# Substitutions in a minibinder against a plant cullin domain

Target, a cullin N-terminal domain-containing protein from Viridiplantae: MTTHERKTVDLEEGWAFMQKGITKLKNILEGKPEPQFSSEDYMMLYTTIYNMCTQKPPHDYSQQLYDKYRESFEEYISSMVLPSLREKHDEFMLRELVKRWSNHKVMVRWLSRFFHYLDRYFISRRSLLALREVGLSCFRDLVRNQRESKKCSHFLART

Starting minibinder, 63 residues: MLDQLTPEQREQFLKLVEHVQRQQRAAAAAAGGDDDDDDAIGRLTVEEIFEIYLMYLRFFKNR

This is the structural model for those sequences.
């Protein structure tokens, strides 16, 4: 039907679209054949997050998307990174750890860009960690202490 | 920083740094040499490589 009003994006539907982009990114990091992200790809992913964060209450999903951003790193690290480290020893493990940290920075770079609206408008008003800091801390926390169900921000404050 | 390491560990660390920097130079050349995209190519500083090396020593010894 004809309508001029913006439809409410359901969290599950919007997240399913985001998951396609995140899966593509994971495939790229794992060295699988994938096209690179185009400017259009980036804009569609960013706009999906933006739309879900700017809907009228109770359909502002900013908090849920902030949580899902962190959970995406935790899931990838637990399912792919930690197993790859456990199966290696000595020098091979060292090289794998460096590779995994480097790839993690790439993942943080891309995901934080997709979710960038949160940095500008949600995080600053709530004294939350910026998306880059959330992403980077997830790796250190999970690598150091993978047996505990603690939030990534827990291990912080070492200087 | 390097004085925390045994001579063998220092040699291993310095070889690691050289290996990583060579890979990063190749990756930057392929990307057109834009230094503003360090996070986009996953560039690591020497300090980050050292942190990773210490993590390796601790993780390896802890299981």
């Amino acid at each position: 039907m004809t309508t001029h009003e913006r439809k409410t994006v359901d969290l599950e539907e919007g997240w399913a679209f985001m998951q396609k982009g995140i899966t593509k990114l994971k495939n790229i990091l794992e060295g699988k054949p994938e096209p690179q992200f185009s400017s259009e790809d980036y804009m569609m992913l960013y706009t999906t997050i933006y739309n879900m964060c700017t809907q009228k209450p109770p359909h502002d999903y900013s908090q849920q998307l902030y949580d899902k951003y962190r959970e995406s790193f935790e899931e990838y690290i637990s399912s792919m990174v930690l197993p790859s480290l456990r199966e290696k020893h000595d020098e091979f493990m060292l090289r794998e750890l460096v590779k995994r940290w480097s790839n993690h920075k790439v993942m943080v770079r891309w995901l934080s860009r997709f979710f960038h609206y949160l940095d500008r408008y949600f995080i600053s008003r709530r004294s939350l960690l910026a998306l880059r800091e959330v992403g980077l801390s997830c790796f250190r926390d999970l690598v150091r202490n993978q047996r505990e169900s603690k939030k990534c921000s827990h291990f912080l404050a070492r200087t | 920083m390097l004085d925390q390491l045994t001579p063998e560990q220092r040699e291993q660390f310095l070889k690691l740094v050289e290996h990583v920097q060579r890979q990063q130079r190749a990756a930057a050349a392929a990307a057109g040499g834009d230094d503003d995209d360090d996070d986009a190519i996953g560039r690591l500083t020497v300090e980050e490589i050292f942190e990773i090396y210490l993590m390796y020593l601790r993780f390896f010894k802890n299981r």

The largely helical target site combines a hydrophobic patch (M93, L94, L97, V98, W101) with basic residues such as K105 and R109. The binder meets it with three helices and a loop. Residues cited from 85 upward are the target's, and all lower numbers are the binder's. All structures and outcomes are computed, not measured. Each design modifies the current lead, initially the starting sequence.

## L44F/E51A

L44F/E51A gives a poorer predicted binder. Loop residue L44 originally rests on target W101 and S102, while E51 in helix 3 pairs with R140. The variant cannot be placed reliably, so crowding by phenylalanine and loss of the salt bridge are only possible explanations.

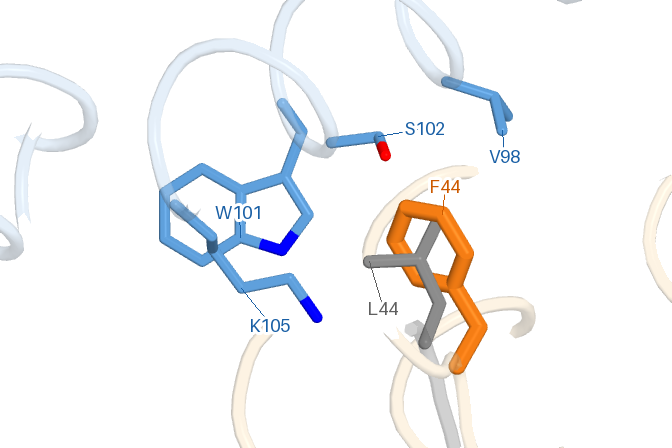
L44F, with the old side chain gray, the new one orange, and target V98, W101, S102 and K105 blue. Here and below, any dashes link polar atoms that lie close in one sampled model; the description keeps to bonds found in a majority of the models.

## H19L/R43E

H19L/R43E is predicted to diminish binding. In helix 1, H19 lies against target R95, which leucine only grazes. Loop position 43 keeps its backbone hydrogen bond to K105 despite the charge reversal. Reduced packing at 19 may contribute, but neither substitution is isolated.

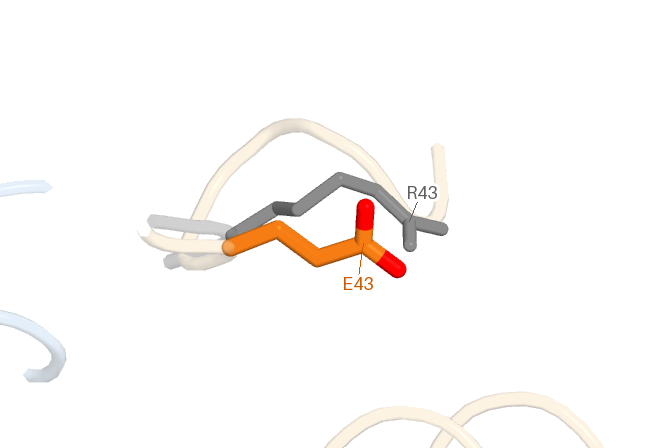
R43E, with no target residue near enough to draw.

## D37T/I41N

D37T/I41N, in helix 2, is predicted to be neutral and is not retained. Threonine gives up the salt bridge to target R109, and position 41 stays marginal. Binder D39 also loses its packing on R109, while F59 gains a backbone hydrogen bond to Q146, perhaps compensating.

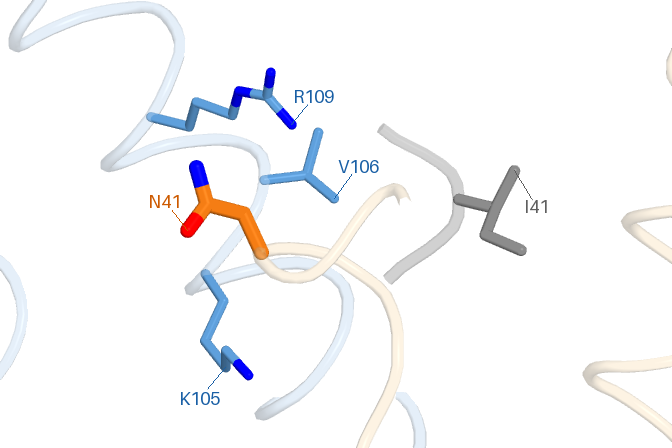
I41N near target K105, V106 and R109, with the old binder overlaid on the new pose.

## D39E/M55Y/Y56R/R58W

D39E/M55Y/Y56R/R58W is predicted to be strongly deleterious. In the current lead, D39 pairs with target K105 and R132, M55 covers L97 and V143, Y56 lies on D90, M93 and L94, and R58 sits near the like-charged R144. No dependable arrangement emerges for the variant. Disturbed helix 3 packing is one plausible cause.

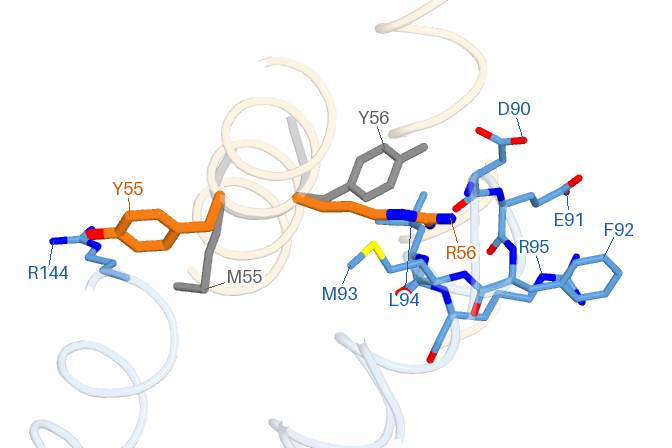
M55Y/Y56R overlaid on the earlier pose, beside target D90 through R95 and R144.

## D39W/L44F/E48W/F59Q

The D39W/L44F/E48W/F59Q design is expected to be a much weaker binder. Tryptophans replace two acids that pair with target K105, and phenylalanine enlarges the residue facing W101. F59 only brushes V143 and Q146 beforehand. Lost charge pairing and added bulk may both matter, although the new contacts are uncertain.

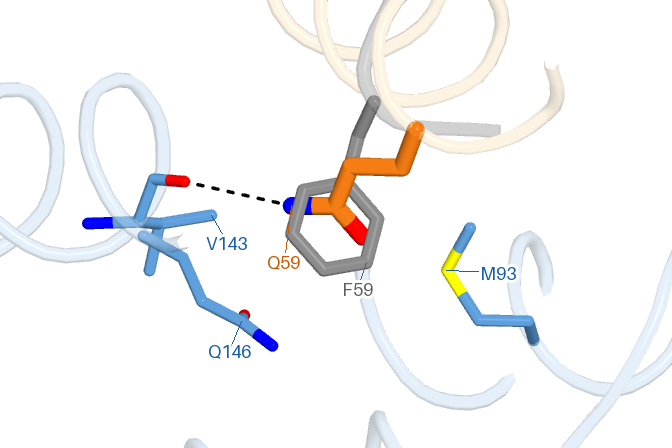
F59Q with target M93, V143 and Q146.

## E48V/I52Y

E48V/I52Y is predicted to be very harmful. In helix 3, E48 forms a salt bridge with target K105, and I52 nestles among L97, V98 and W101. Valine cannot pair with lysine, and tyrosine may be too large for this patch, but the variant's placement is too doubtful to tell.

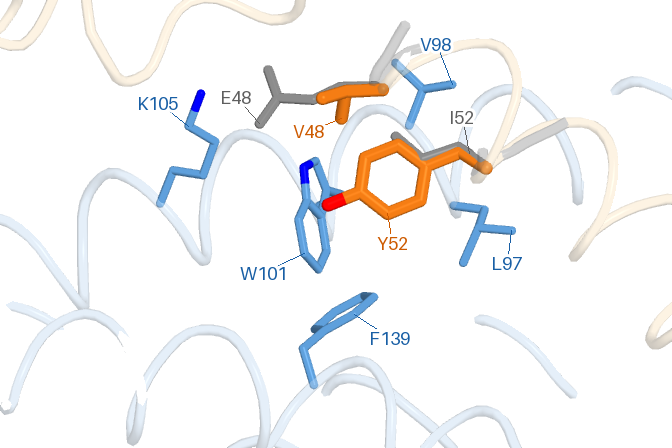
E48V/I52Y superposed on the earlier pose, with target L97, V98, W101, K105 and F139.

## H19Y/L44V

H19Y/L44V is predicted to boost binding greatly, and this design becomes the current lead. Y19 keeps the contact with target R95, which binder L16 now also reaches. V44 retains W101 and S102 and adds V98. A broader ring may suit the arginine, and compact valine may seat the loop better, although their shares are unknown.

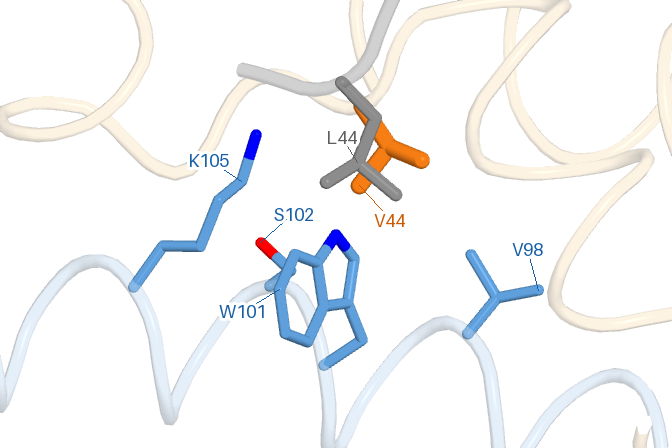
L44V with target V98, W101, S102 and K105.

## R43P/V44L/I52V/F59L

R43P/V44L/I52V/F59L yields a far poorer predicted binder. P43 loses the backbone hydrogen bond to target K105, and L44 only skims the surface that valine occupies. V52 keeps its partners, and L59 meets M93. The binder shifts, gaining contacts through D39 and I41 but losing the G42 hydrogen bond to S102 and the D37 salt bridge to R109. Altered loop geometry may be responsible.

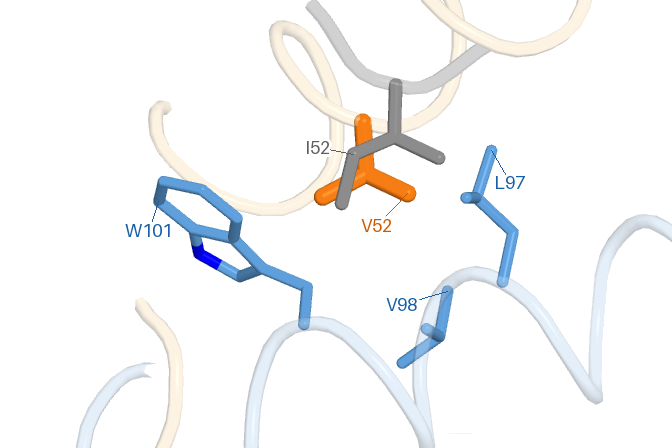
I52V with target L97, V98 and W101.

## I52V/Y56W

I52V/Y56W is predicted to be harmless but brings no gain, so the current lead stands. V52 still contacts target L97, V98 and W101. W56 adds D90 to the tyrosine's M93, L94 and L97, while binder V44 loses V98. Keeping 52 aliphatic and 56 aromatic appears tolerable, which suggests that I52V alone does not explain the preceding decline.

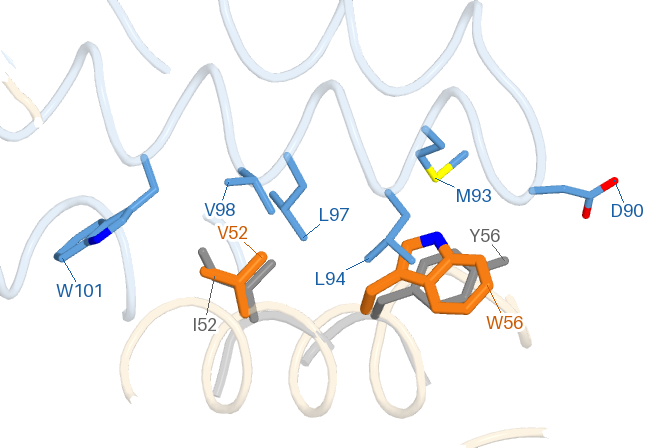
I52V/Y56W with target D90, M93, L94, L97, V98 and W101.

## R43T/Y53D

R43T/Y53D is predicted to diminish binding sharply. Beforehand, R43 makes its backbone hydrogen bond to target K105, and Y53 in helix 3 leans on L94. Afterward, the binding mode is unresolved. A short, charged aspartate probably suits that leucine poorly, although the loop substitution may contribute.

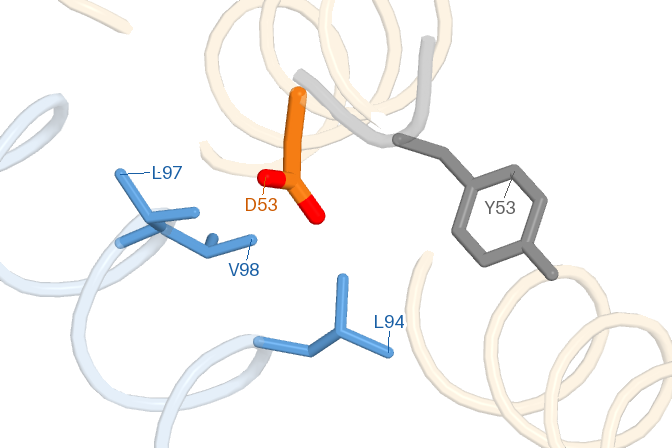
Y53D placed on the earlier pose, with target L94, L97 and V98.

## Q12E/A40E

Q12E/A40E is predicted to be neutral and is not carried forward. In helix 1, E12 touches target L94 as the similarly shaped glutamine does. Position 40 in helix 2 loses only glancing contact with V106 and R109, and binder I41 gains packing on R109. Neither new acid finds a salt bridge.

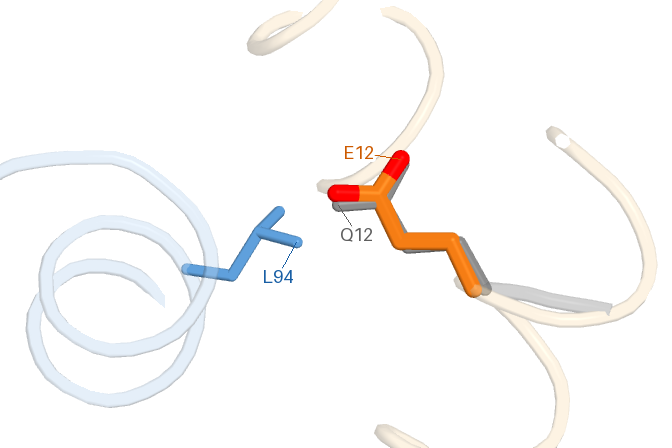
Q12E with target L94.

## D37E/I52L

The D37E/I52L design is expected to be a stronger binder and becomes the current lead. The longer acid at 37 pairs with target R113 instead of R109, while L52 keeps L97, V98 and W101. Binder D38 gains packing on V106 and a hydrogen bond to W110, and I41 meets K105, although F60 leaves L97. Better seating of helix 2 may explain the gain, with either substitution as its source.

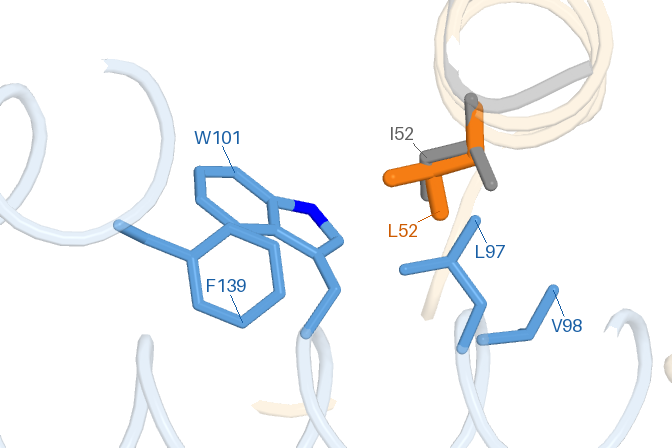
I52L with target L97, V98, W101 and F139.

## L52M/Y56E

L52M/Y56E is predicted to be deleterious. Both positions keep their hydrophobic partners, and E56 adds a salt bridge to target R147. However, the binder moves, separating Q12 from L94, L16 from V98 and M55 from V143. The new charge pair apparently does not repay the lost packing.

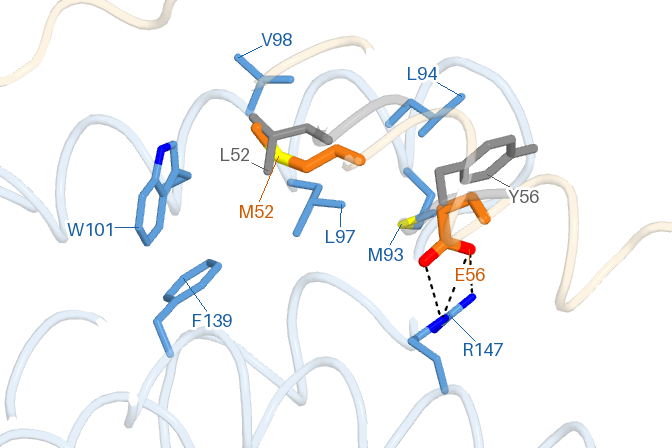
L52M/Y56E with target M93, L94, L97, V98, W101, F139 and R147.

## D39V/I41A/F59Y/R63Q

D39V/I41A/F59Y/R63Q is predicted to be beneficial, and all four substitutions enter the current lead. Position 39 has no persistent contact immediately before or after. A41 keeps target R109 but releases K105 and V106. Y59 retains R147 and gains V143, giving up R144 and a backbone hydrogen bond to Q146. Q63 removes a positive side chain near R147, so relieved repulsion may help, but the contacts identify no clear cause.

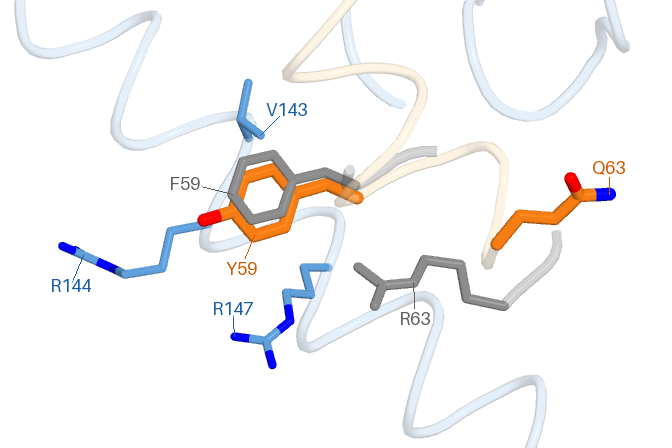
F59Y/R63Q with target V143, R144 and R147.

## L16K/E48Q

L16K/E48Q is predicted to be highly harmful. L16 lies across target L94, R95 and V98, while E48 hydrogen-bonds to W101 and pairs with K105. The variant has no trustworthy placement. Plausibly, it adds charge to a hydrophobic contact while removing charge that has a partner.

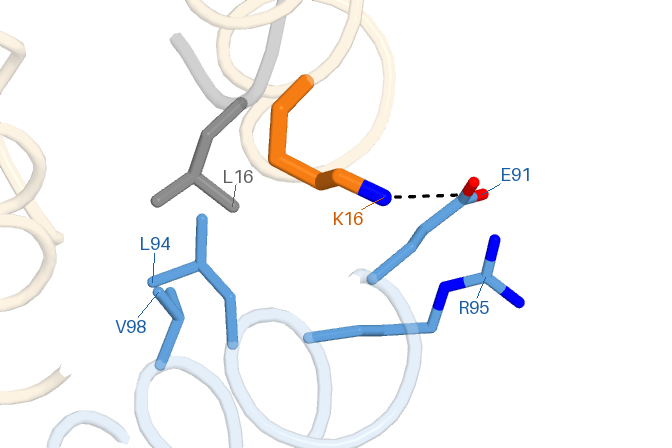
L16K with target E91, L94, R95 and V98.

## Y19P/Y59R

Y19P/Y59R makes a much poorer predicted binder. Proline loses the contact with target R95 and may distort helix 1. R59 exchanges V143 and R147 for packing on R144 and a hydrogen bond to its backbone, bringing a possibly unfavorable positive charge among target arginines.

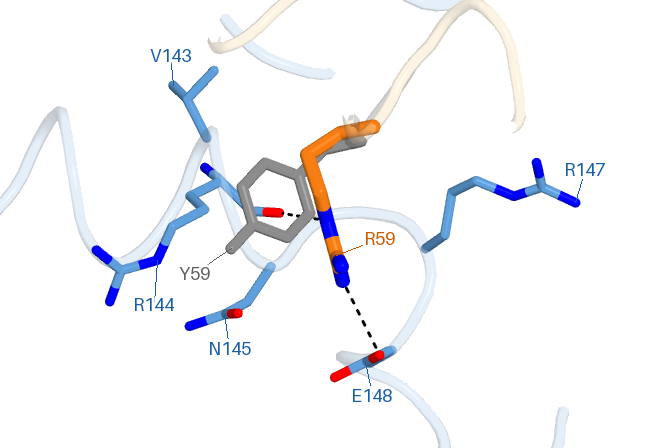
Y59R with target V143, R144, N145, R147 and E148.

## L16F/Y19M/E37D/Y53E

With L16F/Y19M/E37D/Y53E, the design is expected to be a far weaker binder. Positions 16, 19 and 53 keep their partners, but the binder shifts, and D37 pairs only with target R109, whereas E37 in the current lead also reaches R113. An acid at 53 again faces hydrophobic L94, a possible cost. The contacts alone do not explain so large a decline.

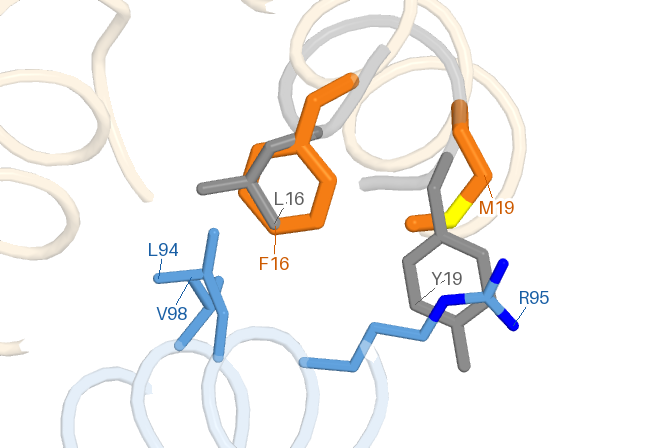
L16F/Y19M with target L94, R95 and V98.

## H19Y/D37E/D39V/I41A/L44V/I52L/F59Y/R63Q

These accumulated substitutions give the best design overall, a far better predicted binder than the start, with a confidently modelled interface.

Final sequence: MLDQLTPEQREQFLKLVEYVQRQQRAAAAAAGGDDDEDVAAGRVTVEEIFELYLMYLRYFKNQ

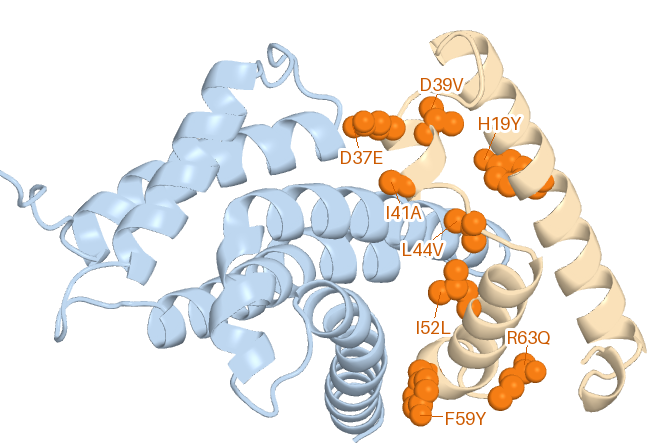
The final complex, with the target pale blue, the binder pale orange and the substituted side chains as orange spheres.

## What the target wants from a binder

The predictions favor close hydrophobic coverage of target M93, L94, L97, V98 and W101. The binder supplies leucine at 16, valines at 20 and 44, a branched aliphatic residue at 52 and aromatics at 53 and 56. Further rings extend this surface: Y19 on target R95, and Y59 and F60 around V143.

Polar contacts border the core. Binder E48 engages target W101 and K105, E37 reaches R109 and R113, and D38 hydrogen-bonds to W110. G42 and R43 add backbone hydrogen bonds to S102 and K105.

Because substitutions come in groups, single-position preferences remain inferences. The predictions disfavor designs with charge at 16, 53 or 56, aromatic bulk at 44 or 52, proline at 19 or 43, or no acid at 48. They also lean against positive side chains near target R144 and R147, and against trading core packing for an extra salt bridge.